The target is an NTP pyrophosphohydrolase MazG-like domain-containing protein from the Terrabacteria group.

Target sequence: MRLQEVQEQVDAWIREHGGYWPEWVLLARLTEEVGEVAAALQRLRGYRPYASQADLAEEVGDVLFILAAFANAQGLHLEECLRQALRKYTQRASTG

Starting nanobody, numbered sequentially like the target: QVQLQESGGGLVQAGGSLRLSCAASGYTVSSRIHGWYRQAPGKEREFVAAINRGGITFYADSVKGRFTISRDNAKNTVYLQMNSLKPEDTAVYYCAAYGGKGDWSIYWGQGTQVTVSS

Folding the sequences together gives this model.
């Protein structure tokens, strides 16, 4: 699935389920989902019973959903955002 | 069932202060993102402030520095402290709780009127 298709699917789902939350609330939710990834990984590394790789995958999916929602709300295209970051990193690695 | 009840609205002179309360039942306030919205006559409901589960706060530019959102987990209540009130702050103020995982709904209280006179 291409990033544009990810953003389109998330947009369609949100519009069918009441529409977008305010940008600040989307940002708040994004930071919380990243924290949930950290918590899931910590549990998986042997600090909690019944931790599973499936729980980690679920939290990563939630981060992707909210990031796509935030990008849609800001008029950002995630593929372009990533390409710009990669060009920047590549230029720094190749300049002497 | 998620239920929200606002209180603390009323008539206040410009420059004054009010504290709004939002008593929650059916869930713990620390488990959800909360917000305050307001709606003036003939206008759309607009975002005022939000607080995330970790206690990080966000504000609309029009109220930043004057309003403070907070919560008291022991009382299961969210607050909006409104200082330096202006006539343009006159509105019905609504408390909102955002759905948890898998729930894209916003749950609203009934609203409380705030009127700021000059």
């Amino acid at each position: 699935m291409r990033l544009q298709e990810v953003q389109e699917q998330v947009d369609a789902w949100i519009r069918e389920h009441g529409g977008y939350w305010p940008e600040w609330v989307l940002l708040a939710r994004l930071t919380e989902e990243v924290g949930e990834v950290a918590a899931a990984l910590q549990r998986l590394r042997g600090y909690r019973p019944y931790a599973s790789q499936a729980d980690l995958a679920e939290e990563v999916g939630d981060v992707l959903f909210i990031l796509a929602a935030f990008a849609n709300a800001q008029g950002l295209h995630l593929e372009e955002c990533l390409r710009q970051a990669l060009r920047k990193y590549t230029q720094r690695a190749s300049t002497g | 069932q998620v239920q929200l009840q606002e209180s603390g609205g009323g008539l206040v002179q410009a420059g004054g202060s009010l504290r709004l309360s939002c008593a929650a039942s059916g869930y713990t306030v620390s488990s959800r993102i909360h917000g305050w919205y307001r709606q003036a006559p003939g206008k759309e409901r607009e975002f005022v402030a939000a607080i995330n589960r970790g206690g990080i706060t966000f504000y609309a530019d029009s109220v930043k520095g004057r309003f403070t959102i907070s919560r008291d987990n022991a009382k299961n209540t969210v607050y909006l402290q409104m200082n330096s009130l202006k006539p343009e702050d006159t509105a019905v103020y609504y408390c909102a709780a955002y759905g948890g995982k898998g729930d894209w709904s916003i749950y609203w209280g009934q609203g409380t009127q705030v009127t700021v006179s000059s």

All structures and effects here are computed by comparing predicted complexes, and none is measured.

Up, down or flat: where does the binder mutant Ile56Asn/Gly100Ser/Ser105Gly take predicted binding? Down, so the starting design remains the reference, the best design so far. Ile56 in CDR2 has no stable contact, while Gly100 and Ser105 in CDR3 only graze the target's Arg29 and Trp21, respectively. The mutant cannot be placed reliably, which such faint contacts do not explain.

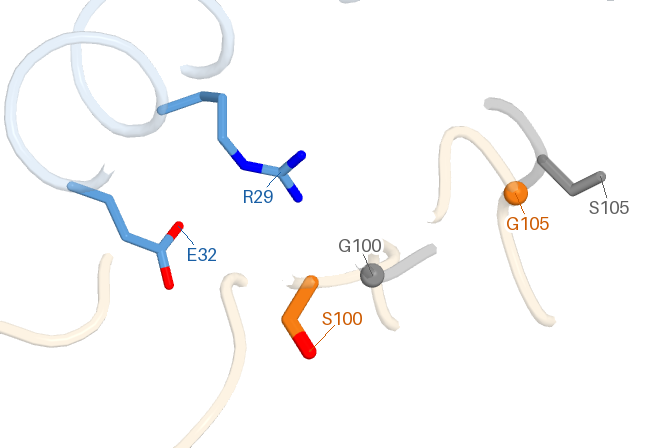
Gly100Ser and Ser105Gly near target Arg29 and Glu32, with old side chains gray, new ones orange and target residues blue. In every panel, a dashed line is a polar contact in that particular model; only those that persist from model to model count as bonds in the text.

What impact does Ile56Asn/Ser105Gly have on predicted binding strength? It decreases. The placement is again uncertain, so the loss does not require Gly100Ser. Glycine might loosen CDR3 beside the binder's deeply engaged Trp104, but Ile56Asn could equally be responsible.

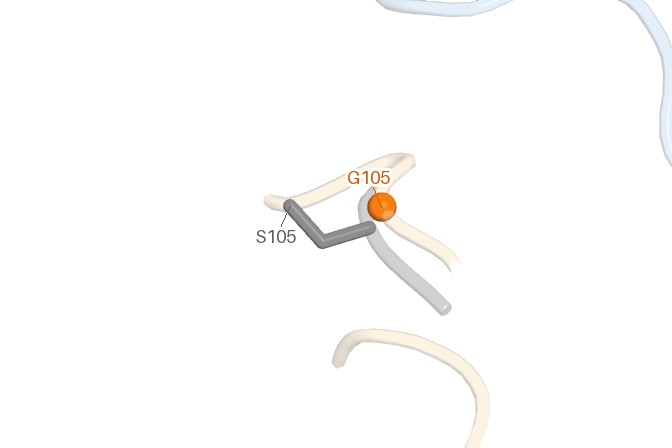
Ser105Gly, with no target residue near enough to draw.

Does Ile33Leu/Arg53Glu undermine the reference's predicted binding? No, it builds on it and becomes the reference. In CDR1, Leu33 keeps isoleucine's contacts with target Val25, Ala28 and Arg29 but leaves Glu32. In CDR2, position 53 trades salt bridges to target Glu32 and Glu36 for one to Arg29, despite the like charge of Glu32 nearby. The binder's Asn52 and Gly54 gain hydrogen bonds to target Ala28 and Glu32, respectively. The loop may sit better, though neither change can be credited alone.

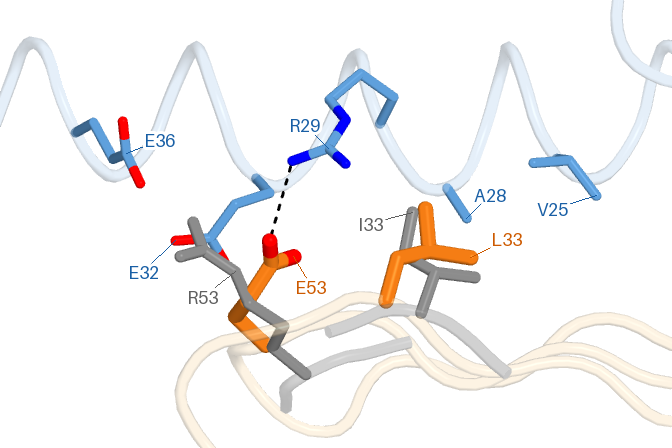
Ile33Leu and Arg53Glu with target Val25, Ala28, Arg29, Glu32 and Glu36.

Does Asn52His/Glu53His/Ile56Asn send predicted binding up, down or nowhere? Down. His52 keeps asparagine's hydrogen bond to target Thr31 but loses the one to the Ala28 backbone. His53 hydrogen-bonds to target Glu32 but forfeits the Arg29 salt bridge, and position 56 loses its faint touch on Thr31. The binder's Gly54 also lets go of Glu32, suggesting a disturbed CDR2.

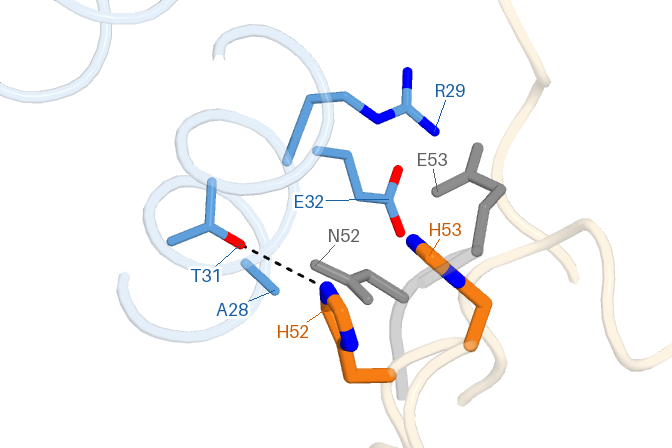
Asn52His and Glu53His with target Ala28, Arg29, Thr31 and Glu32.

How does Ile56Asn/Tyr98Ile affect predicted binding strength? It decreases sharply, and no dependable binding mode emerges. Tyr98 in CDR3 lies against target Trp21 and Val25, a surface that a shorter, branched side chain may cover poorly. Ile56Asn clouds that inference, since every mutant carrying it has lost ground.

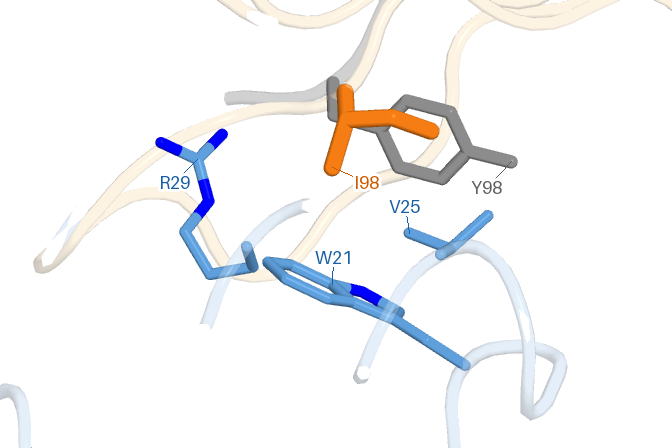
Tyr98Ile with target Trp21, Val25 and Arg29.

Does Gly54His undercut the reference in the predictions? No, it keeps pace, though it is not adopted. Histidine retains glycine's backbone hydrogen bond to target Glu32 and adds another bond and side-chain contact with the same residue. There is room for a ring here, but extra contact with Glu32 brings no clear gain.

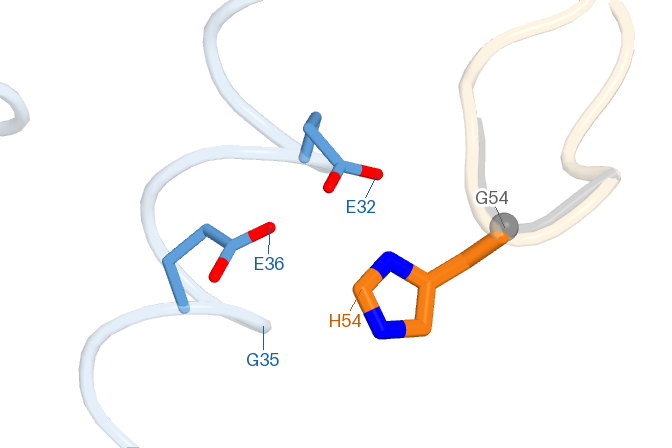
Gly54His with target Glu32, Gly35 and Glu36.

Is predicted binding up, down or flat with Tyr59Leu? Flat, and the reference stands. Tyr59 in CDR2 only brushes target Trp24, so little is lost when leucine makes no lasting contact.

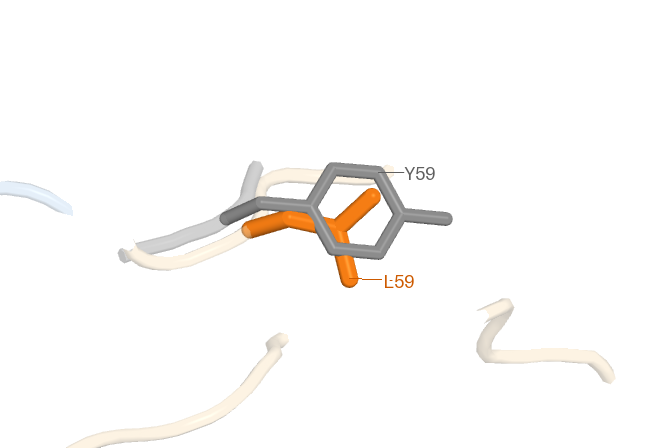
Tyr59Leu, with no target residue within drawing range.

What does Ile106Tyr do to predicted binding strength? It lowers it. Ile106 in CDR3 rests against target Trp21, whereas tyrosine merely skims Trp21 and Gly18. The binder's framework Phe47 also loses target Pro22 and Val25, and its Lys101 loses a salt bridge to Asp62. The larger ring probably fits poorly and nudges the binder out of position.

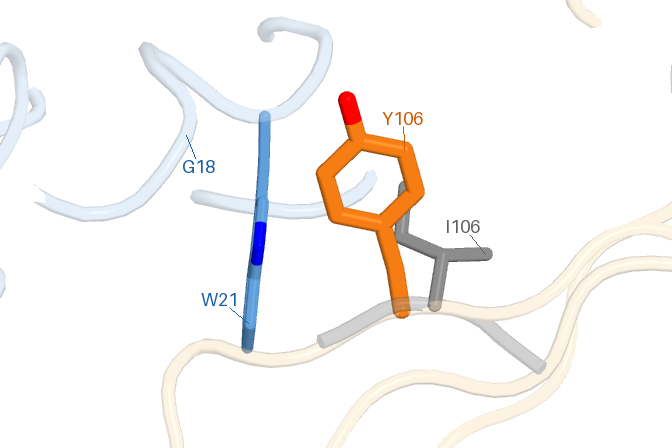
Ile106Tyr with target Gly18 and Trp21.

Does Lys101Asn weaken the reference's predicted hold? No, it holds level, and the reference is kept. Lys101 in CDR3 forms salt bridges with target Glu36, Glu59 and Asp62, while asparagine only grazes Glu58 and Asp62. These bridges appear dispensable, perhaps because pairing charges barely repays the cost of removing their water.

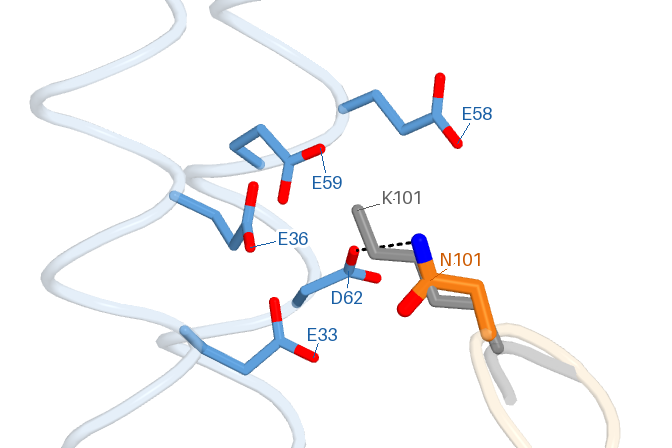
Lys101Asn with target Glu33, Glu36, Glu58, Glu59 and Asp62.

Which way does Phe58Trp/Ile106Val move predicted binding? Down. Phe58 in CDR2 covers target Trp24, Leu27 and Ala28, and tryptophan exchanges Leu27 for the more polar Thr31. The shorter Val106 hardly reaches target Trp21, and the binder's Phe47 loses Pro22. Either change could be weakening the hydrophobic fit.

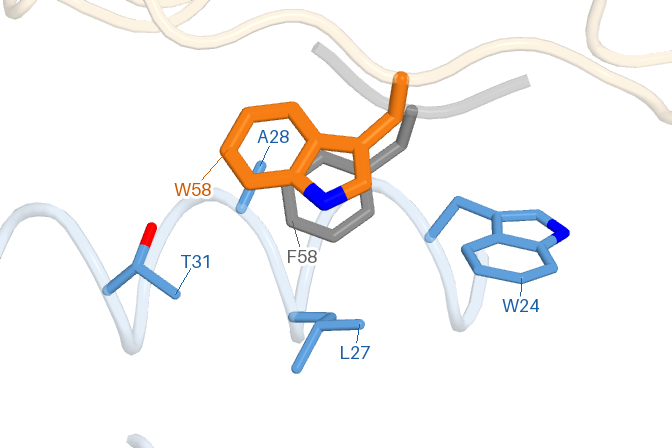
Phe58Trp with target Trp24, Leu27, Ala28 and Thr31.

What is the impact of Leu33Met/Gly54Arg/Phe58Leu on predicted binding strength? It decreases. Arg54 adds salt bridges to target Glu32 and Glu36, and Leu58 keeps phenylalanine's partners with a smaller side chain. Met33, however, trades target Val25 for Trp21, and the binder's Phe47 loses Pro22. Poorer hydrophobic contact may outweigh the new charge pairs.

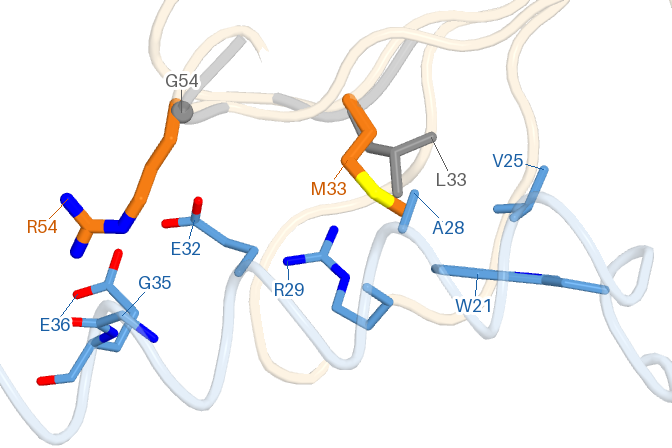
Leu33Met and Gly54Arg with target Trp21, Val25, Ala28, Arg29, Glu32, Gly35 and Glu36.

Does Gly54Trp undermine what the reference is predicted to do well? No, it improves on it and becomes the reference. Where glycine offered only a backbone hydrogen bond, tryptophan spreads over target Glu32, Gly35, Glu36 and Ala39 and hydrogen-bonds to the Glu32 backbone. Gly35 and Ala39 leave an open stretch of helix that probably suits a ring broader than histidine. The gain comes even though the binder's Glu53 loses its Arg29 salt bridge and now lies near Glu36 as well as Glu32.

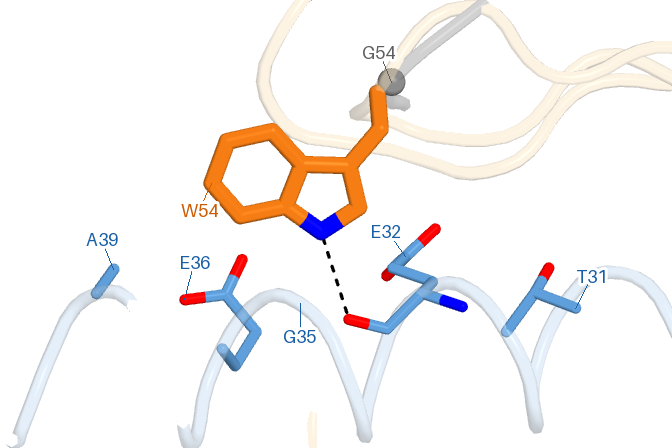
Gly54Trp with target Thr31, Glu32, Gly35, Glu36 and Ala39.

Up, down or flat: how does Asn52Tyr/Lys101Arg affect predicted binding? Far down, with no trustworthy placement. Arginine preserves the charge that pairs with target Glu33, Glu59 and Asp62. Tyrosine seems the likelier problem, adding bulk where the small Asn52 hydrogen-bonds to target Ala28 and Thr31, but the changes are not separated.

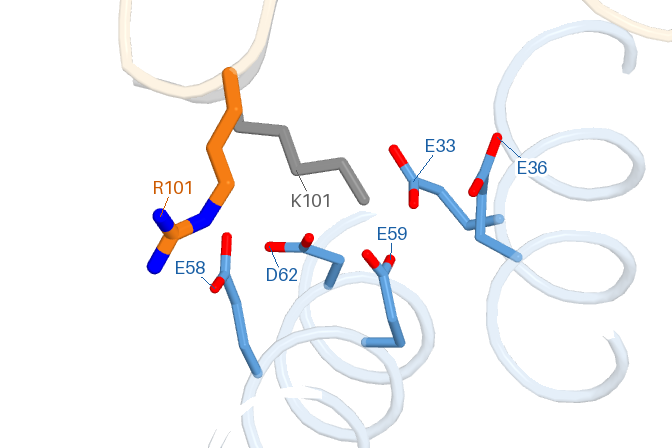
Lys101Arg with target Glu33, Glu36, Glu58, Glu59 and Asp62, the mutant overlaid on the reference.

How does predicted binding strength respond to Leu33Val/Asn52Asp/Phe58Lys? It drops steeply, and the binder shifts on the target. Val33 keeps target Val25 and gains Trp24 but loses Ala28 and Arg29. Asp52 loses both hydrogen bonds, plausibly because it lacks asparagine's donor group and faces the acidic Glu32 of the target. Lys58 retains only Trp24 from phenylalanine's hydrophobic patch. New contacts elsewhere do not compensate.

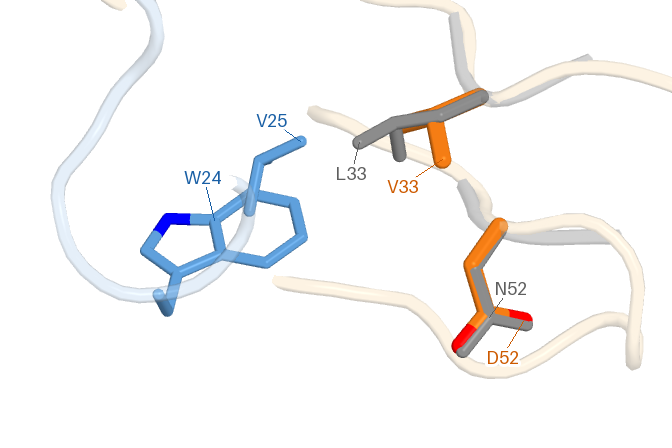
Leu33Val and Asn52Asp with target Trp24 and Val25, the reference overlaid on the mutant.

Does Thr28Ser erode the reference's predicted binding? No, it keeps pace without replacing it. Neither side chain at this CDR1 position makes stable contact with the target.

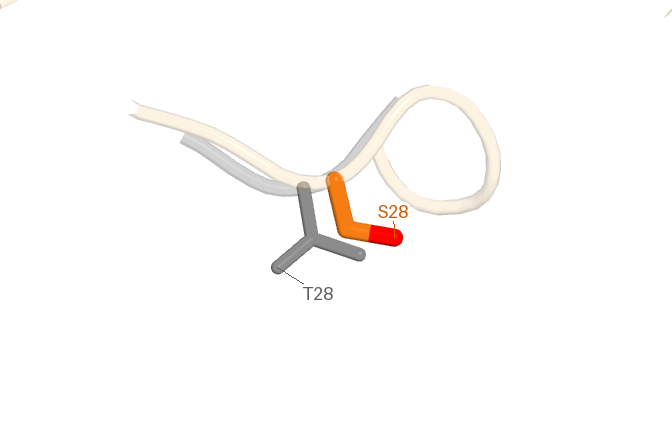
Thr28Ser, with no target residue close enough to show.

Does predicted binding rise, fall or hold with Glu53His/Trp104Met/Ile106Gly? It falls a long way, and the complex cannot be modelled with confidence. Trp104 nestles among target Trp13, Ile14, His17, Trp21, Leu26, Phe65 and Ile66, with hydrogen bonds to Gly19 and Trp21. Methionine has neither its breadth nor its ring NH, and Gly106 removes another side chain from Trp21. Losing this anchor probably matters more than replacing Glu53 beside target Glu32, although no change is isolated.

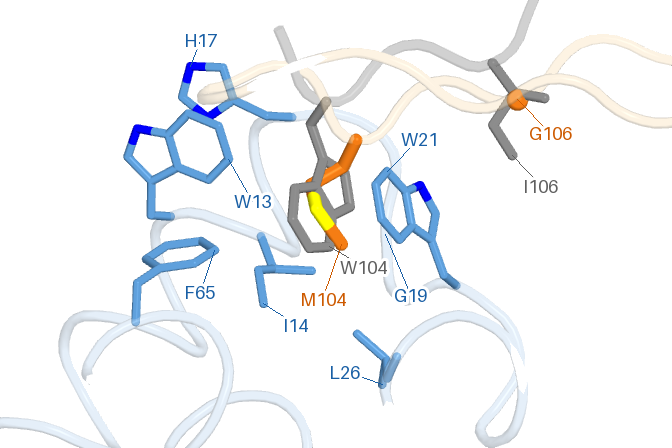
Trp104Met and Ile106Gly with target Trp13, Ile14, His17, Gly19, Trp21, Leu26 and Phe65.

What impact does Glu53Lys/Trp54Tyr/Lys101Ser have on predicted binding strength? It increases, making this the reference. Lys53 replaces a negative charge near target Glu32 and Glu36 with a salt bridge to Glu36. Tyr54 gives up target Ala39 and the bond to the Glu32 backbone, but still covers Glu32, Gly35 and Glu36 and hydrogen-bonds to Glu36. Ser101 sheds lysine's salt bridges, as Asn101 did without penalty. Better matching of the acidic helix face is a plausible cause, with credit belonging to the set.

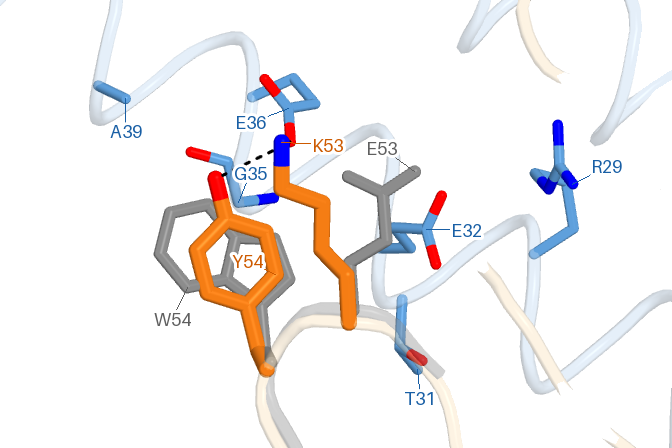
Trp54Tyr and Glu53Lys with target Arg29, Thr31, Glu32, Gly35, Glu36 and Ala39.

Does Asn52Tyr/Tyr59Phe/Ser101Met undermine the reference's predicted binding? Yes, severely, leaving no reliable placement. Tyr59 and Ser101 touch the target only lightly, and both positions have tolerated substitution. That points again to tyrosine displacing Asn52's hydrogen bonds to target Ala28 and Thr31, though it is never tested alone.

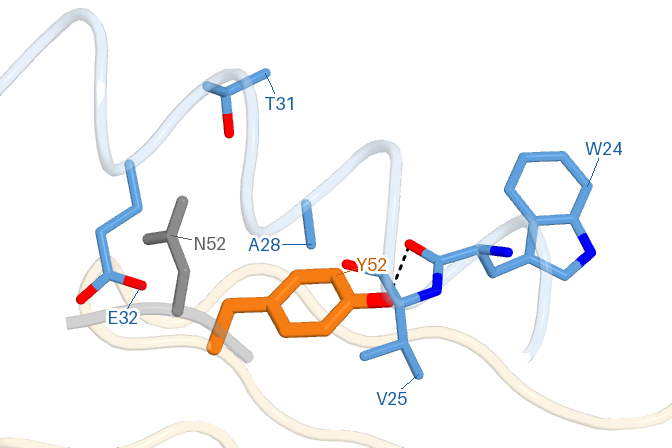
Asn52Tyr with target Trp24, Val25, Ala28, Thr31 and Glu32.

The best design overall carries Ile33Leu/Arg53Lys/Gly54Tyr/Lys101Ser. It has a confidently modelled interface and is predicted to bind far better than the start.

Final sequence: QVQLQESGGGLVQAGGSLRLSCAASGYTVSSRLHGWYRQAPGKEREFVAAINKYGITFYADSVKGRFTISRDNAKNTVYLQMNSLKPEDTAVYYCAAYGGSGDWSIYWGQGTQVTVSS

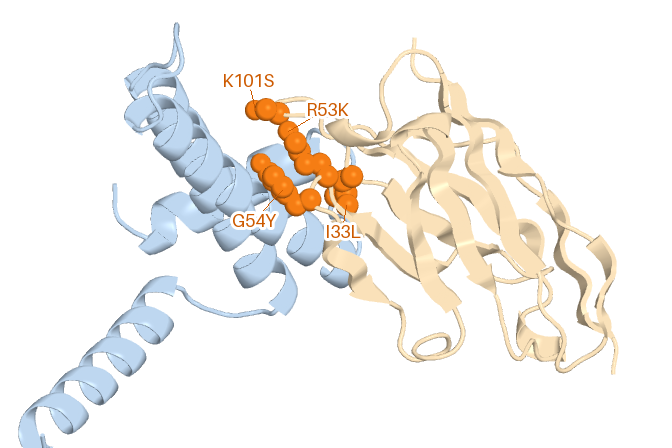
The final complex, with the target pale blue, the binder pale orange and side chains that differ from the start as orange spheres.

The predictions favor keeping the binder's Trp104 in the target's hydrophobic pocket, with Tyr98 and Ile106 against target Trp21. Binder Leu33, Tyr37, Phe47 and Phe58 supply nonpolar cover for the target surface from Pro22 to Arg29. In CDR2, they favor a small hydrogen-bonding Asn52 and a large aromatic at 54 over target Gly35. Lys53 pairs well with target Glu36 beside Tyr54, although both charges at 53 appear in improved designs.

Binder positions 28, 59 and 101 look forgiving, and salt bridges alone are a poor guide to predicted gain. The predictions argue against tyrosine at 106 and, on the weaker evidence of combined changes, against bulk or negative charge at 52, asparagine at 56, replacing Phe58, or shrinking 98, 104 or 106.